Interviewer: The target is ABC-three component system middle component 8, from Clostridium: MIRPHKYLDIDSCVLRIASLILKEMIDSKIISYAELYNKIYKIVGQNIEYTFLPSLNFIYLLGKIEYHEENDMLELLL

The starting design is an 88-residue minibinder: HLSDEELVRMYIELAEELAEIGLGGDSSKRRTAIELIKAIEREVRRLKKEDPDSKIYEEALRYLRKLREAVEKGDPRAFREIVRASRQ

A model of the two together, with the target as the first chain:
Amino acid sequence: MIRPHKYLDIDSCVLRIASLILKEMIDSKIISYAELYNKIYKIVGQNIEYTFLPSLNFIYLLGKIEYHEENDMLELLL
Amino acid sequence: HLSDEELVRMYIELAEELAEIGLGGDSSKRRTAIELIKAIEREVRRLKKEDPDSKIYEEALRYLRKLREAVEKGDPRAFREIVRASRQ
Repeated sequence: MIRPHKYLDIDSCVLRIASLILKEMIDSKIISYAELYNKIYKIVGQNIEYTFLPSLNFIYLLGKIEYHEENDMLELLL
Repeated sequence: HLSDEELVRMYIELAEELAEIGLGGDSSKRRTAIELIKAIEREVRRLKKEDPDSKIYEEALRYLRKLREAVEKGDPRAFREIVRASRQ
């Protein structure tokens, strides 16, 4: 019937990027949005523009990340 | 739009990766991984409340508990057995 769709690949990318975000935030505890984006970009080696924010939002649903608007920082709440 | 099965699978895979980070790290990383796996369990419990007739969430919660317990004990062999059994 149907071969693997592009959407399945997109879902894998979101999960991979979410894992990388958590790994970095477990180390850093607090990090700017830009620095986190750049670190993940260096690891993935390709444009993550369309997948980074969905991945961050997926983690955000867990209730353990706070965004600090005043200095554009993300903090792991543990 | 993710189906309930796809969403649960993504949470389980994320928990497995967190378990690896916790088992491979110092005590701070292990504690952090445990808290994040607990957060995943809470989210899956919330989803179960919204669809109480589905057994996929109850099975996921049993699996997530096993993963968390392996990390709490610092038992990478238990972790590997849990993952191996799930792939049968």

Where do they meet?

Designer: The binder's first two helices lie against a largely helical surface, including the target's hydrophobic Leu15, Leu22, Ile26, Phe58 and Leu62 and its polar Ser19, Asp27 and Lys64. All structures and binding effects here come from computation, not measurement.

Interviewer: The binder's Glu13 rests on target Leu15, and its Lys29 lies against Ile26 and forms a salt bridge with Asp27. Would Glu13→Asn/Lys29→Gly disrupt binding?

Designer: Yes, severely, in the prediction, and no reliable pose emerges. Glycine gives up the salt bridge and may loosen helix 2, though either substitution could contribute.

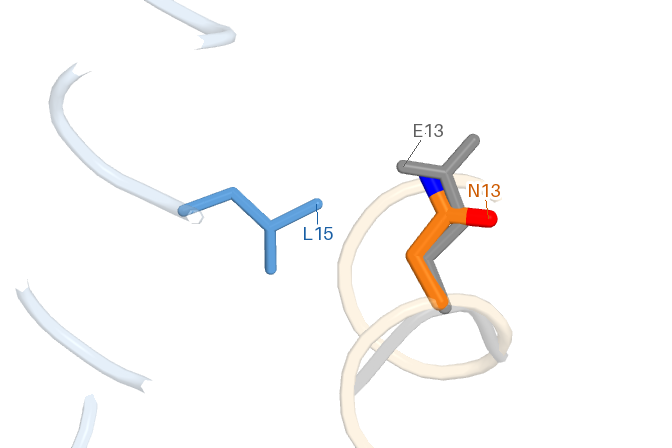
Glu13→Asn overlaid on the earlier pose by target Leu15, with the old side chain gray, the new one orange and target residues blue. In every panel, a dashed line is a polar contact in that particular model; the discussion ignores those that don't recur across predictions.

Interviewer: What does Lys29→Gln alone, at that same salt bridge, do to affinity?

Designer: It lowers predicted affinity and leaves the pose uncertain. Glutamine is fairly long but neutral, which suggests the positive charge facing target Asp27 matters.

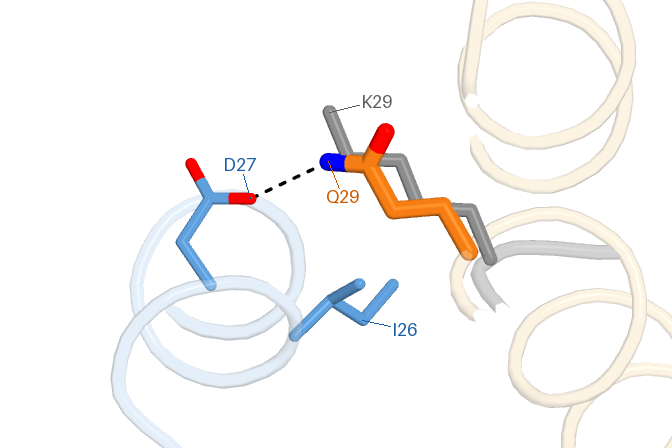
Lys29→Gln beside target Ile26 and Asp27.

Interviewer: In binder helix 1, Arg9 has no steady contact and Glu17 hydrogen-bonds to target Ser19. Predict the outcome of Arg9→Met/Glu17→Asn on complex formation.

Designer: It is predicted to be strongly favoured, so this becomes the working design. Met9 packs against target Arg3 and Ile10, while Asn17 keeps the hydrogen bond and also nestles against Ser19. Binder Ile12 and Tyr63 now reach target Met1, and Glu16 pairs with Arg3. Removing a positive charge may let the target's N-terminus settle in, but the two substitutions can't be separated.

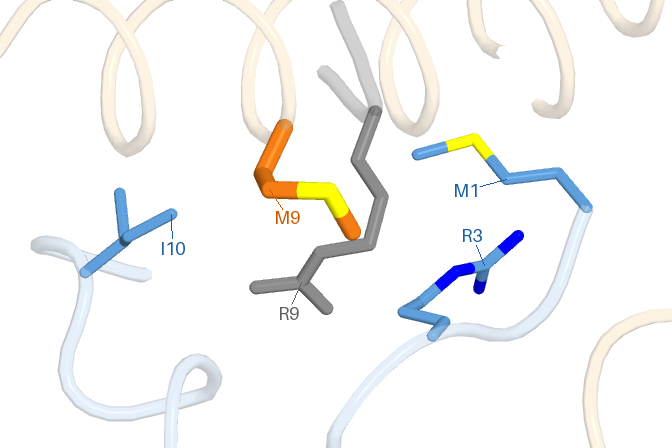
Arg9→Met with target Met1, Arg3 and Ile10.

Interviewer: Further along that helix, Ile21 touches target Lys23. Would Ile21→Leu disrupt binding?

Designer: Yes, modelled binding weakens. Leucine still touches Lys23, but binder Thr32 loses target Ile26, and Arg42 loses a hydrogen bond to Leu62's backbone. The different branching may nudge helix 2.

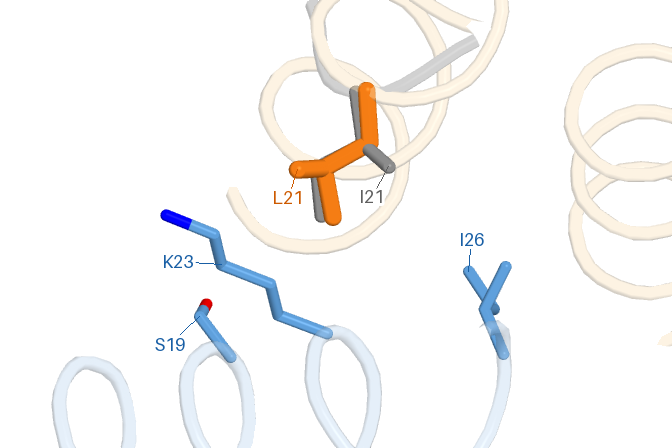
Ile21→Leu near target Ser19, Lys23 and Ile26.

Interviewer: Tyr63, in binder helix 3, lies against target Met1 and hydrogen-bonds to Arg3. What does Tyr63→Arg do to affinity?

Designer: Predicted affinity falls. Arginine finds no lasting partner, and binder Ile12, Glu16 and Ser86 also lose contacts with Met1 or Arg3. A positive charge probably suits Arg3 poorly, and Met1 loses an aromatic surface.

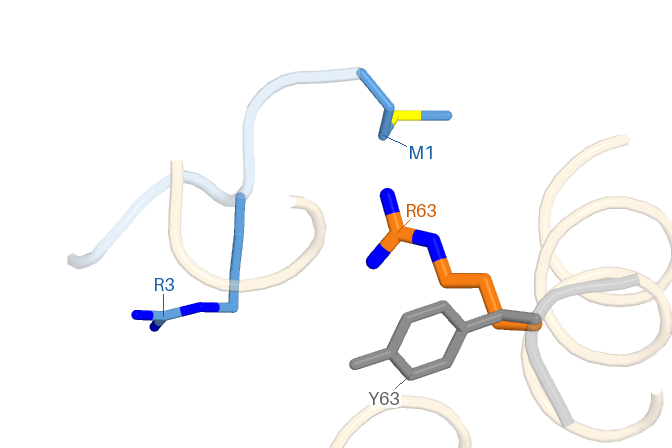
Tyr63→Arg beside target Met1 and Arg3.

Interviewer: Binder Ile12, in helix 1, also touches Met1. How would Ile12→Phe affect complex formation?

Designer: It is predicted to be disfavoured. The ring reaches target Met1, Arg3 and Pro4, although binder Arg42 loses its hydrogen bond to Leu62's backbone. The added contacts don't explain the decline.

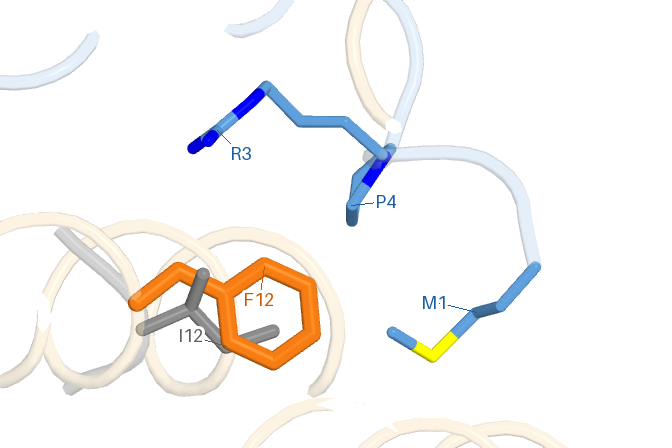
Ile12→Phe with target Met1, Arg3 and Pro4.

Interviewer: Ala39, in binder helix 2, sits against target Lys64. Would Ala39→Gly disrupt binding?

Designer: Yes, binding is expected to weaken. Glycine only grazes target Leu62, and binder Ile12 and Tyr63 let go of Met1. Alanine's methyl probably supplies both packing and helix stability.

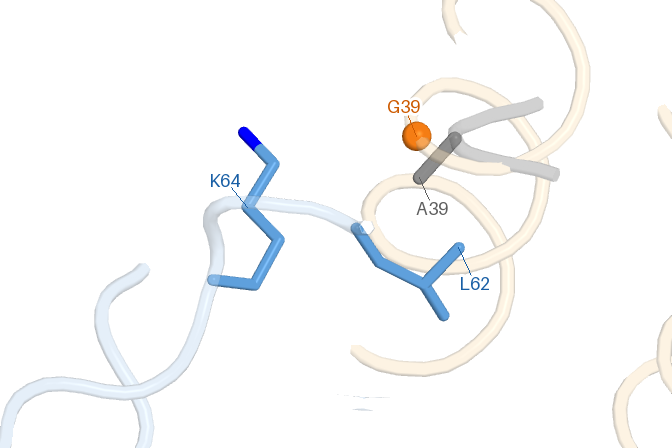
Ala39→Gly near target Leu62 and Lys64.

Interviewer: Binder Glu6 has no regular partner, Glu13 touches target Leu15, and Leu36 contacts Ile26 and Lys64. What does Glu6→Lys/Glu13→Pro/Leu36→Gly do to affinity?

Designer: Predicted affinity drops sharply, with no dependable pose. Proline may distort helix 1 and glycine strips a hydrophobic side chain from helix 2, but no single cause is isolated.

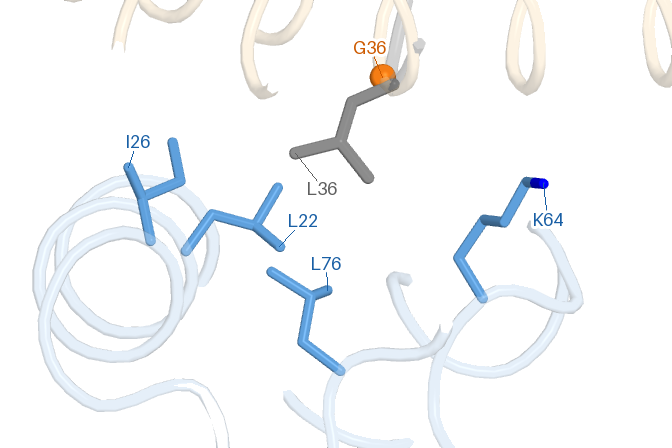
Leu36→Gly overlaid on the earlier pose, with target Leu22, Ile26, Lys64 and Leu76.

Interviewer: Take Leu36 again, with binder Glu59, which brushes target Met1 from helix 3. Predict the outcome of Leu36→Met/Glu59→Pro.

Designer: Complex formation is predicted to be strongly disfavoured. Met36 keeps target Lys64 but loses Ile26, Pro59 makes no steady contact, and binder Ile12 and Tyr63 lose Met1. Poorer packing, a kinked helix or both could be responsible.

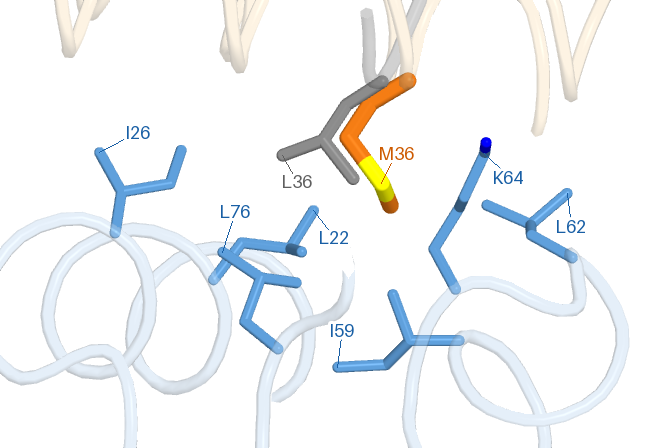
Leu36→Met among target residues including Leu22, Ile26, Leu62 and Lys64.

Interviewer: Binder Ile56, also in helix 3, hardly reaches target Met1. Would Ile56→Tyr disrupt binding?

Designer: No, it enhances predicted binding and joins the working design. Tyrosine packs against target Ile2 and Pro4 and hydrogen-bonds to Ile2's backbone. Binder Glu59 takes over Met1 from Ile12 and Tyr63, and Ile12 moves to Ile2. A long ring with a polar tip seems well suited to this stretch of exposed backbone and nonpolar side chains.

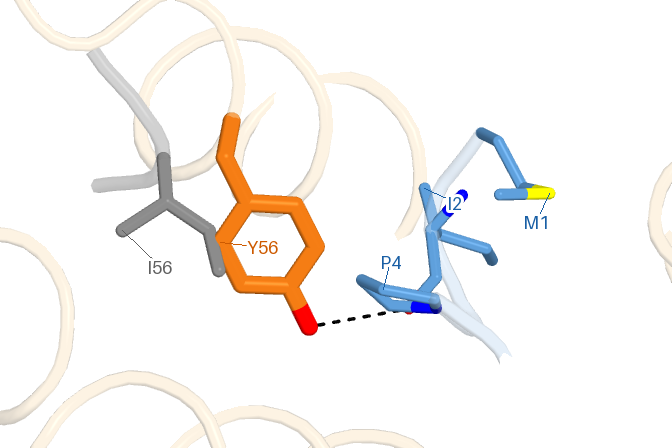
Ile56→Tyr with target Met1, Ile2 and Pro4.

Interviewer: In binder helix 2, Thr32 touches target Ile26 and Leu78. What does Thr32→Ser do to affinity?

Designer: It raises predicted affinity, and the serine is carried forward. Ser32 keeps only Ile26, but binder Leu36 gains target Leu22 and Leu78. Dropping a methyl may let that leucine settle more closely.

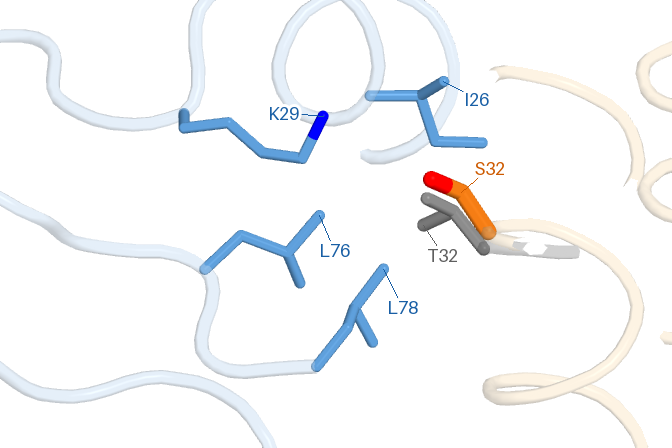
Thr32→Ser near target Ile26, Lys29, Leu76 and Leu78.

Interviewer: Binder Lys29 still pairs with target Asp27, and Glu43, along the same helix, lies against Leu61 and Leu62. What outcome do you expect from Lys29→Ser/Glu43→Arg?

Designer: Complex formation is predicted to suffer badly. The pose shifts: Ser29 touches target Lys23, Arg43 ends up near Lys64, and helix 1 loses contacts with Tyr7 and Phe58. The lost salt bridge and repulsion from Lys64 may both contribute.

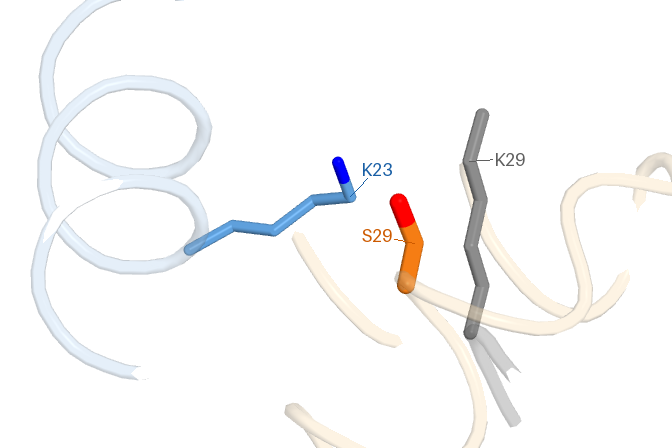
Lys29→Ser near target Lys23, with the old binder overlaid on the new pose.

Interviewer: Binder Leu14 contacts target Ala18, Ser19, Leu22 and Phe58. Ser86, in helix 4, touches Ile2 and hydrogen-bonds to Arg3, and Lys29 has its salt bridge. Would Leu14→Lys/Lys29→Tyr/Ser86→Met disrupt binding?

Designer: Yes, drastically, according to the prediction, and no convincing pose remains. Putting a charge in a hydrophobic pocket is probably costly, but the other substitutions also remove polar interactions.

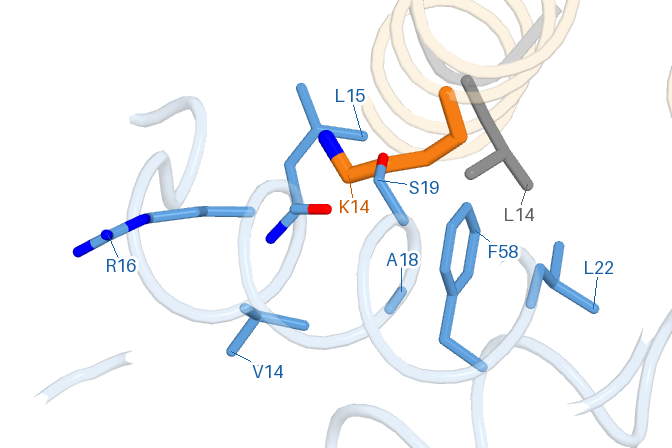
Leu14→Lys overlaid on the earlier pose, with target residues including Ala18, Ser19, Leu22 and Phe58.

Interviewer: Binder Tyr11 packs against target Phe58 and Leu62, Glu13 touches Leu15, and Lys55 in helix 3 has no steady contact. What does Tyr11→Phe/Glu13→Arg/Lys55→Glu do to affinity?

Designer: Predicted affinity rises, and all three enter the working design. Phe11 adds target Leu61, Arg13 keeps Leu15, and Glu55 stays unengaged, while binder Glu5 loses Tyr7 and Met9 loses Arg3. Shedding the hydroxyl plausibly suits the hydrophobic patch around Phe58, though the credit can't be assigned.

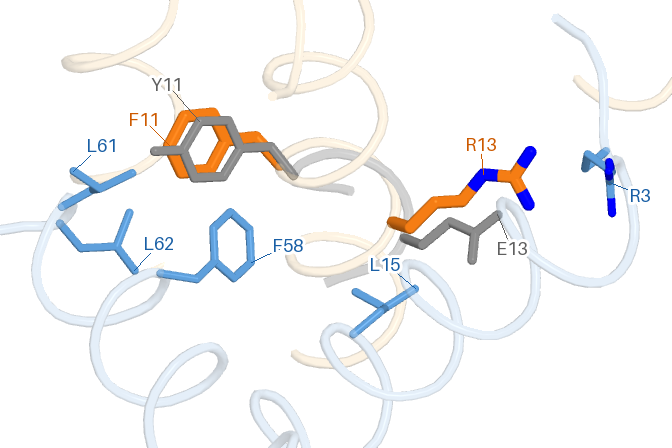
Tyr11→Phe/Glu13→Arg with target Arg3, Leu15, Phe58, Leu61 and Leu62.

Interviewer: Binder Phe11 now occupies that patch, with Leu14 in the neighbouring pocket. Predict the outcome of Phe11→Trp/Leu14→Lys.

Designer: Complex formation is predicted to be heavily disfavoured, and the pose is unresolved. Tryptophan may be too bulky, and lysine again brings charge into nonpolar surroundings. Neither appears alone.

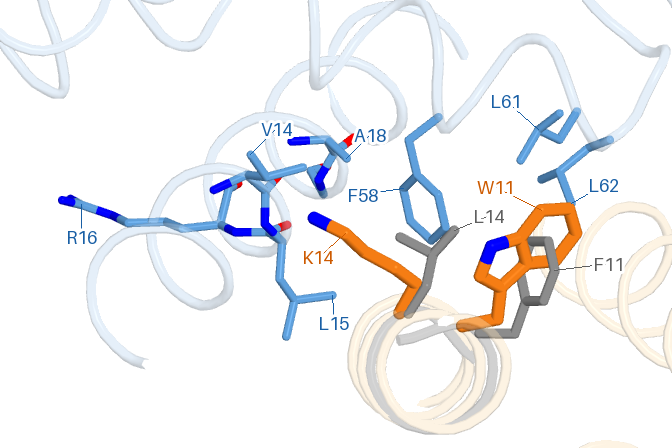
Phe11→Trp/Leu14→Lys overlaid on the earlier pose, with target residues including Leu15, Ala18, Phe58, Leu61 and Leu62.

Interviewer: Binder Leu2 sits in a loop without steady contacts, Asn17 hydrogen-bonds to target Ser19, and Leu36 touches Leu22, Ile26, Lys64 and Leu78. Would Leu2→Trp/Asn17→Ser/Leu36→Trp disrupt binding?

Designer: Yes, predicted binding is far weaker, with no trustworthy pose. Trp36 may overfill its pocket and Ser17 may fall short of Ser19, but both explanations are inferences.

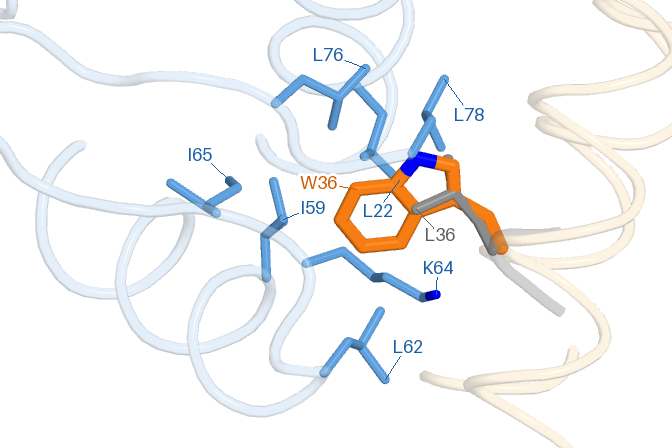
Leu36→Trp among target residues including Leu22, Leu62, Lys64 and Leu78.

Interviewer: Which design comes out best overall?

Designer: The one carrying Arg9→Met/Tyr11→Phe/Glu13→Arg/Glu17→Asn/Thr32→Ser/Lys55→Glu/Ile56→Tyr. It is predicted to bind far better than the start, with a confidently modelled interface. Its sequence is: HLSDEELVMMFIRLAENLAEIGLGGDSSKRRSAIELIKAIEREVRRLKKEDPDSEYYEEALRYLRKLREAVEKGDPRAFREIVRASRQ

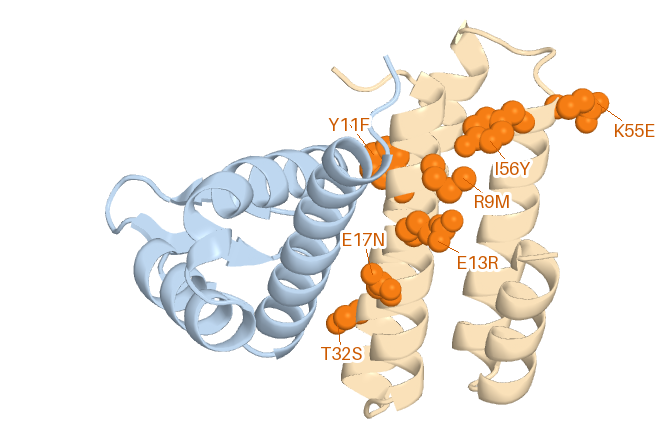
The final complex, with the target pale blue, the binder pale orange and the changed side chains as orange spheres.

Interviewer: So what does this target want from a binder?

Designer: The predictions favour a snug hydrophobic centre. Binder Leu7, Met10 and Phe11 gather around target Phe58, Leu14, Leu18 and Leu36 cover Leu22, and Ile40 meets Leu62. Around that centre, they favour lysine at binder position 29 for target Asp27, a hydrogen-bonding residue such as asparagine at 17 for Ser19, isoleucine at 21, a small serine at 32 and alanine at 39. Tyrosines at 56 and 63 helped in designs that engage the target's N-terminus, although those contacts are not part of the final confident interface.

They argue against neutralising Lys29, enlarging Ile12 to phenylalanine, or putting arginine at 63 or glycine at 39. Less certainly, since these came in combinations, avoid charge at 14, tryptophan at 11 or 36, arginine at 43 near target Lys64, and proline within the helices.